The target is a DUF494 domain-containing protein from Deferribacter.

Target sequence: MMEKILIALNMIVDFVESYELIDEIDIATMLYKSGFEKYEIRQVLSYLDFGNFTPTNGVRYFSKSEKDKFTEAGMQYIQKLQLSGAVDLLVIEELIDRCMDVDGKVDVENIKQTLLYILIERRKLIDFDNGSMDEFVN

Starting nanobody, numbered sequentially along the chain: QVQLVESGGALVQPGGSLRLSCAASGFTVSTATVRWYRQAPGKEREWVAGMRAFDGDTSYEDSVKGRFTISRDDARNTVYLQMNSLKPEDTAVYYCNVRGRGPYWGQGTQVTVSS

Structure prediction before any mutation:
């Protein structure tokens, strides 16, 4: 179960690099055609914020120190991630903050790996907070 | 600044043809899934056709299969809907769309099929 979720999340973070203005239907279709079942796709999508999408008035701009830290492709990846609505602005800020601590220049692969860790980490915290109702779980 | 502008709508007789255009700016049309919708007076907007970016698949609503064709011109950053064998029930405002639940719609273009 968790291994399949990690595979799907890796596919999604790669998908954001290649495609623009992604919605839940795009992700679900890609995963379904890759062999995921509907209930697995629903579980994977619960790691993301597509259901909470609110159109933004602008893209998060990078400070001079941030521009010096990220590759051009890396900054473009973060902007595409924001415009798709796959994650909220709190995730975007956490992603940038963690990347600023990386030694050297931060490229797209660094960003993808960091995003993956954030998504899994957030889910563990949500599951821990909700644990008091687990007696109904099969 | 994602923007979509539809054009090509007209008054035509039954059996006629039209080609609609959806000119895109602020994103690259070849890397996004683009969909056509239509809305007849007093009805809800309905999906007509789509072109998926990642595999290039096209799909159509049953009532337009074989009559309508979606295509793309990457050099012009434009998506087309070729409509053949038009019927009065195709009368509607036609919209293109990206990011299905976002605000990225054009103003629409009126297609009227009447004798």
């Amino acid at each position: 179960m968790m291994e399949k979720i990690l595979i799907a999340l890796n596919m999604i973070v790669d998908f954001v690099e290649s495609y623009e203005l992604i919605d839940e239907i795009d992700i679900a279709t890609m995963l379904y055609k890759s062999g995921f079942e509907k209930y697995e796709i629903r579980q994977v999508l619960s790691y993301l914020d597509f259901g909470n999408f609110t159109p933004t008035n602008g893209v998060r701009y990078f400070s001079k120190s941030e521009k010096d830290k990220f590759t051009e492709a890396g900054m473009q990846y973060i902007q595409k991630l924001q415009l798709s609505g796959a994650v909220d602005l709190l995730v975007i800020e956490e992603l940038i903050d963690r990347c600023m601590d990386v030694d050297g220049k931060v490229d797209v692969e660094n960003i993808k790996q960091t995003l993956l860790y954030i998504l899994i980490e957030r889910r563990k915290l949500i599951d821990f907070d909700n644990g008091s109702m687990d007696e109904f779980v099969n | 600044q994602v923007q979509l502008v539809e054009s090509g709508g007209a008054l035509v007789q039954p059996g006629g043809s039209l080609r609609l255009s959806c000119a895109a700016s602020g994103f690259t049309v070849s890397t996004a899934t683009v969909r056509w919708y239509r809305q007849a007076p007093g009805k809800e907007r309905e999906w007509v056709a789509g072109m998926r970016a990642f595999d290039g698949d096209t799909s159509y609503e049953d009532s337009v299969k074989g009559r309508f064709t979606i295509s793309r011109d990457d050099a012009r950053n434009t998506v087309y809907l070729q409509m053949n064998s038009l019927k009065p029930e195709d009368t509607a405002v036609y919209y293109c769309n990206v990011r299905g639940r976002g605000p990225y719609w054009g103003q629409g273009t009126q297609v009227t099929v009447s004798s």

All structures and binding outcomes here are computed predictions, not experimental measurements.

## Round 1: T31L and T33H

With T31L and T33H in CDR1, the nanobody was predicted to bind far worse than the starting template. Its Thr31 had rested against target Tyr19 and hydrogen-bonded to Glu20, while its Thr33 bonded to target Asp26. The variant could not be placed reliably, perhaps because larger side chains crowded this close approach.

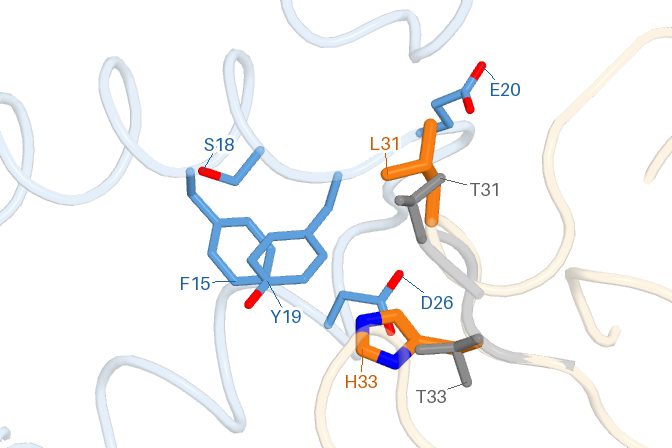
T31L and T33H overlaid on the template pose, with old side chains gray, new ones orange, and target residues including Tyr19, Glu20 and Asp26 blue. Dashes in these pictures mark polar contacts in a single prediction; the text follows the consensus of the predictions, so the two can differ.

## Round 2: R35P and F54H

Computed binding fell sharply with R35P in CDR1 and F54H in CDR2. Binder Arg35 had formed salt bridges with target Asp23 and Asp26, and binder Phe54 had nestled among target Phe15, Tyr19, Thr29, Met30 and Lys33. No convincing complex emerged. Either losing the charge or offering a polar ring to a largely hydrophobic patch could have been responsible.

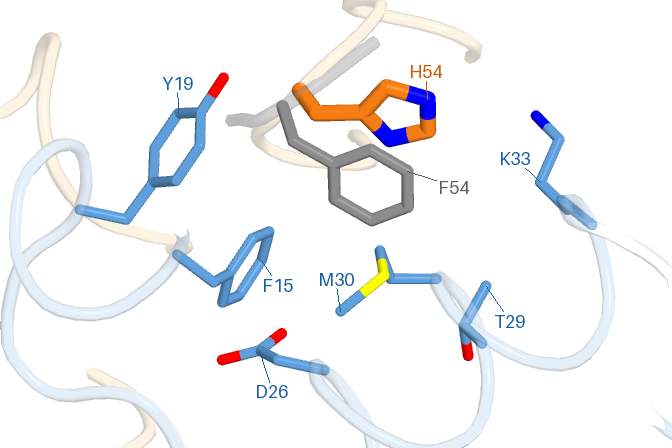
F54H overlaid on the template pose, near target Phe15, Tyr19 and Met30.

## Round 3: R35L and R99V

Pairing R35L with R99V in CDR3 made predicted binding much weaker. Binder Arg99 had lain against target Leu21, Asp23 and Phe53 and hydrogen-bonded to the Ser84 backbone. The pose became uncertain, plausibly because two positive charges were removed beside an acidic surface.

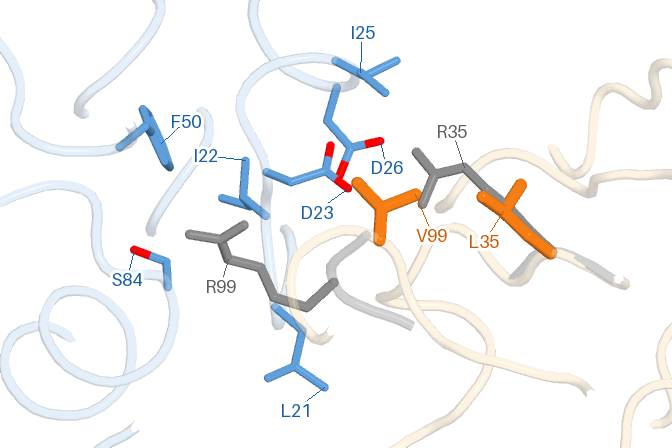
R99V and R35L overlaid on the template pose, near target Leu21, Asp23, Asp26 and Ser84.

## Round 4: T31Y and V98T

The variant carrying T31Y and the CDR3 mutation V98T was expected to be a far weaker binder. It had no dependable pose. Tyrosine may have been too bulky beside target Tyr19 and Glu20, while threonine put a hydroxyl where binder Val98 had made a nonpolar contact with target Leu21.

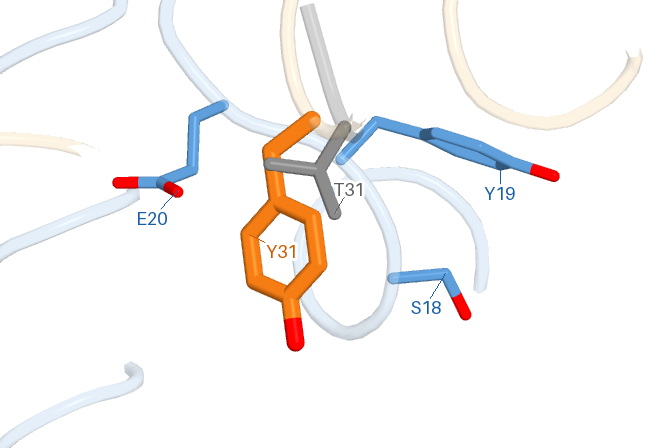
T31Y overlaid on the template pose, beside target Ser18, Tyr19 and Glu20.

## Round 5: F54L and R99Q

F54L with R99Q was predicted to bind much worse, and the new contacts could not be assigned with confidence. Leucine kept binder position 54 hydrophobic but lacked the broad ring that had met target Phe15 and Tyr19. Glutamine removed a charge near target Asp23, so either mutation could have mattered.

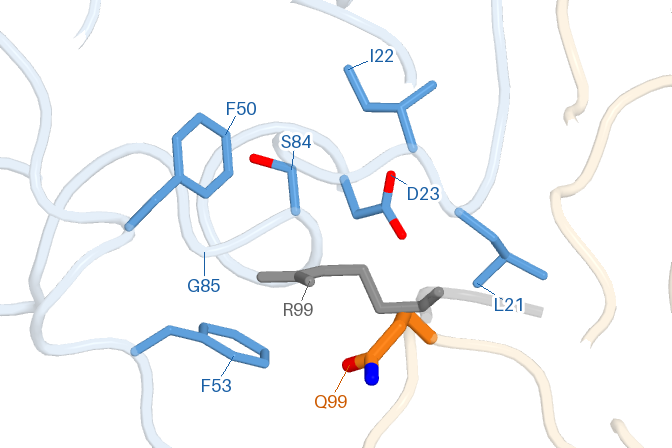
R99Q with target Leu21, Asp23, Phe53 and Ser84.

## Round 6: R101N

On its own, R101N in CDR3 lowered computed binding. Binder Arg101 had formed a salt bridge with target Glu24. The asparagine instead lay against target Phe53, Pro55 and Leu83, making a backbone-to-backbone hydrogen bond with Leu83. In this template, the new contacts apparently did not repay the lost charge pair.

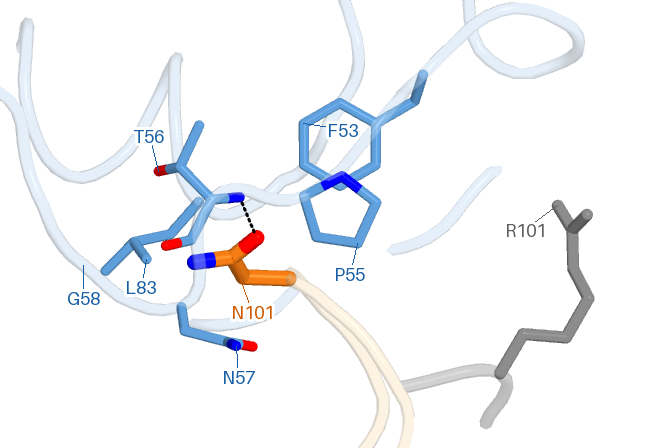
R101N, with the old binder overlaid on the new pose, near target Phe53, Pro55 and Leu83.

## Round 7: T31S and D57G

Predicted binding was weaker with T31S and the CDR2 mutation D57G. Binder Ser31 kept the backbone pairing with target Glu20, but lost threonine's other hydrogen bond to it and the contact with target Tyr19. Binder Asp57 had only grazed target Lys33, and glycine made no lasting contact. Both losses may have contributed.

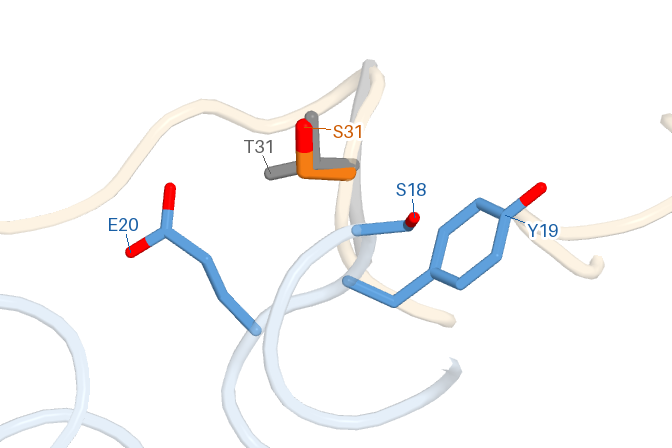
T31S beside target Ser18, Tyr19 and Glu20.

## Round 8: T31D and D55T

T31D together with D55T in CDR2 sent computed binding steeply down. No reliable pose remained, but electrostatics offered a likely explanation. The new aspartate would have sat near the like charge of target Glu20, and replacing binder Asp55 removed its salt bridge to target Lys33.

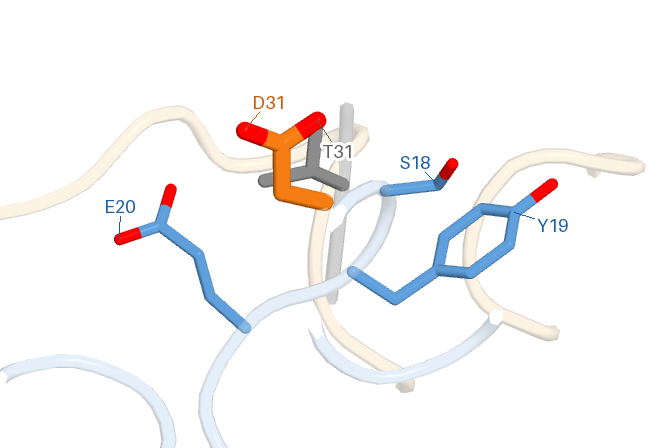
T31D overlaid on the template pose, beside target Ser18, Tyr19 and Glu20.

## Round 9: F54T

With F54T alone, the nanobody was expected to be a much weaker binder, and it no longer settled convincingly on the target. This isolated the importance of binder Phe54. A small, polar threonine probably could not cover the patch around target Phe15, Tyr19 and Met30, a reading consistent with the earlier histidine and leucine variants.

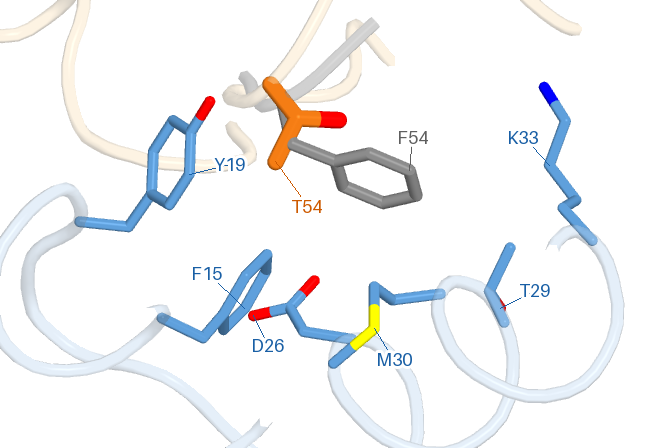
F54T overlaid on the template pose, near target Phe15, Tyr19, Thr29 and Met30.

## Round 10: A32K and A53L

A32K in CDR1 and A53L in CDR2 gave far weaker predicted binding, leaving the starting design as the template. Binder Ala32 had brushed target Glu20, and binder Ala53 had touched target Tyr19. The variant's placement was uncertain, possibly because one or both sites lacked room for a longer side chain.

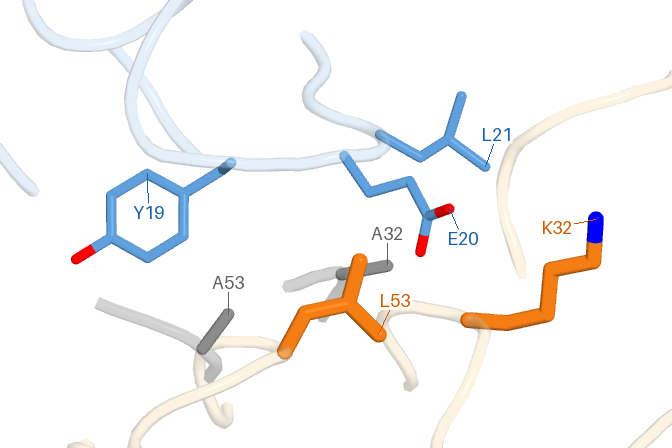
A53L and A32K with target Tyr19, Glu20 and Leu21.

## Round 11: R99P and R101N

The combination of R99P and R101N was predicted to bind better and became the template. The pose shifted. Binder Pro99 sat against target Leu21, Ile22 and Asp23, giving up arginine's reach to Phe53 and Ser84. Binder Asn101 traded the salt bridge to target Glu24 for contacts with Phe53 and Leu83, including a backbone bond to the latter.

Elsewhere, binder Ala32 gained packing and Thr33 a backbone pairing with target Leu21, and binder Arg52 met target Asp26. Binder Gly100 and Pro103 let go of target Asp23 and Pro55, respectively. Since R101N alone had been unfavorable, proline made the difference in this background, perhaps by shaping CDR3 so that CDR1 could seat more closely.

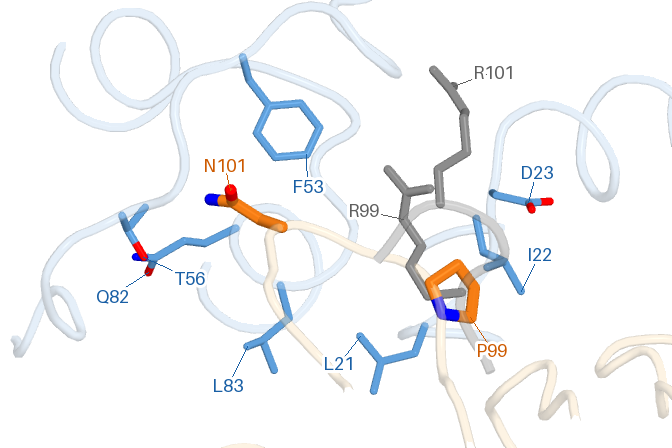
R99P and R101N with target Leu21, Ile22, Asp23, Phe53 and Leu83.

## Round 12: T31G and Y104F

Computed binding went up with T31G and the CDR3 mutation Y104F, and both were carried forward. Binder Thr31 had by now retained only its backbone pairing with target Glu20; glycine kept this and added another with target Leu21. Binder Phe104 packed against target Leu21 and Asn57, whereas tyrosine had merely skimmed Leu21 and Leu83. A closer backbone approach, better ring packing or both could explain the gain.

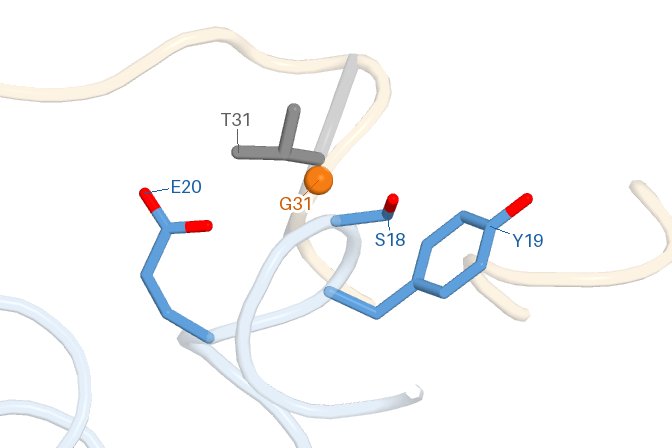
T31G beside target Ser18, Tyr19 and Glu20.

## Round 13: T33P and N101Q

Adding T33P and N101Q made predicted binding far weaker, with no trustworthy pose. Proline lacks both the amide hydrogen and the hydroxyl available to binder Thr33 for bonding to target Leu21 and Asp26. In this template, binder Asn101 touched target Phe53, Thr56 and Leu83 and hydrogen-bonded to the backbones of Thr56, Gln82 and Leu83. The longer glutamine may have spoiled that fit.

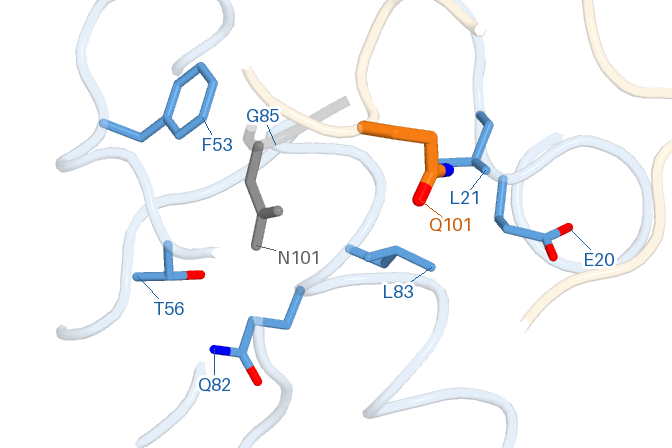
N101Q overlaid on the template pose, near target Phe53, Thr56, Gln82 and Leu83.

## Round 14: N101M

The single mutation N101M was predicted to bind much worse, leaving the complex poorly defined. Methionine could not reproduce asparagine's side-chain hydrogen bond to the target Gln82 backbone, which suggested that this site needed a compact polar group more than extra hydrophobic surface.

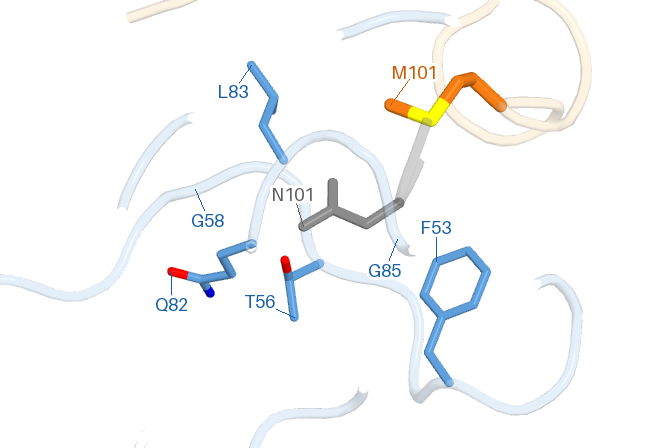
N101M overlaid on the template pose, near target Thr56, Gln82 and Leu83.

## Round 15: T33V and N101K

T33V with N101K produced a large drop in computed binding, and no clear pose. Valine kept the shape of binder Thr33 but lacked a hydroxyl for target Asp26. Lysine may have been too long for asparagine's niche beside target Leu83.

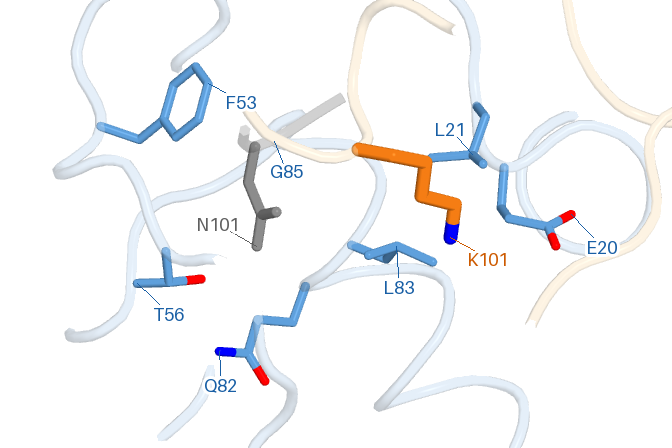
N101K overlaid on the template pose, near target Phe53, Gln82 and Leu83.

## Round 16: P99A and N101T

A far weaker binder was expected from P99A and N101T, and its position on the target was unresolved. Alanine removed the ring that had lain along target Leu21, Ile22 and Asp23, probably loosening CDR3. Threonine, though small and polar, may not have matched asparagine's hydrogen-bonding geometry.

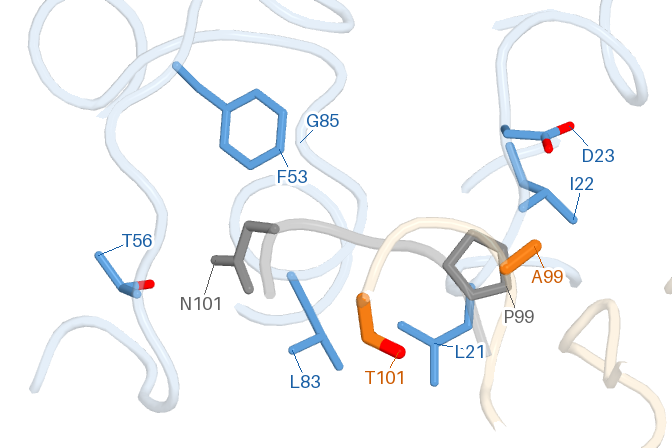
N101T and P99A overlaid on the template pose, near target Leu21, Asp23, Thr56 and Leu83.

## Round 17: G102P

Predicted binding was stronger with G102P in CDR3, and the mutation was kept. Glycine had only brushed target Phe53, Pro55 and Thr56, whereas proline packed against Phe53 and may have stiffened the loop. Binder Thr28 gained hydrogen bonds to target Glu20, although binder Asn101 lost its backbone bond to target Thr56 and binder Phe104 left target Leu21.

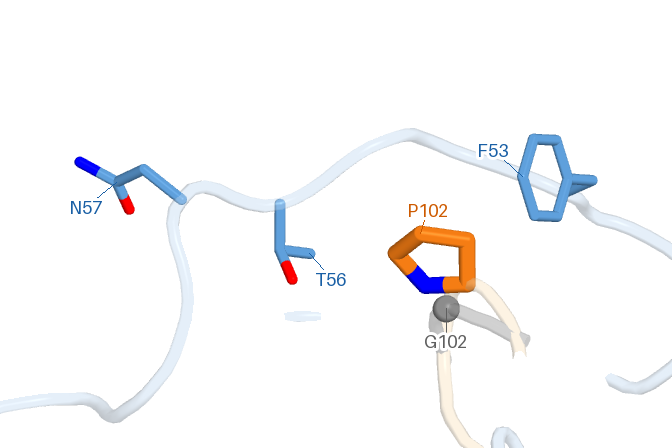
G102P with target Phe53, Thr56 and Asn57.

## What the predictions favor

The best design carried T31G, R99P, R101N, G102P and Y104F, and was predicted to bind far better than the start.

Final sequence: QVQLVESGGALVQPGGSLRLSCAASGFTVSGATVRWYRQAPGKEREWVAGMRAFDGDTSYEDSVKGRFTISRDDARNTVYLQMNSLKPEDTAVYYCNVPGNPPFWGQGTQVTVSS

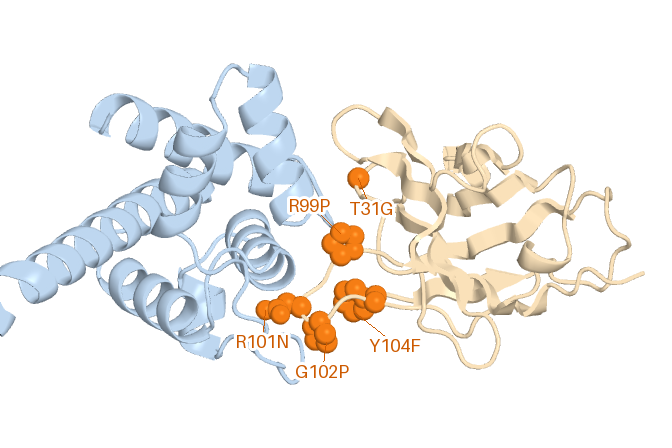
The whole final complex, with the target pale blue, the binder pale orange, and side chains that differ from the start as orange spheres.

The predictions favor a CDR1 that pairs its backbone with target Glu20 and Leu21, using glycine at 31, alanine at 32 and hydrogen-bonding threonines at 28 and 33. Binder Arg35 and Asp55 supply opposite charges for target Asp23 and Lys33. Binder position 54 suits a large nonpolar ring, covering the patch around target Phe15, Tyr19 and Met30.

In CDR3, they favor Val98 and Pro99 against target Leu21, Pro102 against target Phe53, and Asn101 and Phe104 against target Leu83, with the asparagine favored only alongside Pro99. The clearest things to avoid in the binder are a small polar residue at 54 and methionine at 101. Paired mutations also argue, less directly, against bulk at 31 to 33 or 53, other replacements for Asn101, and removing the charges at 35 and 55.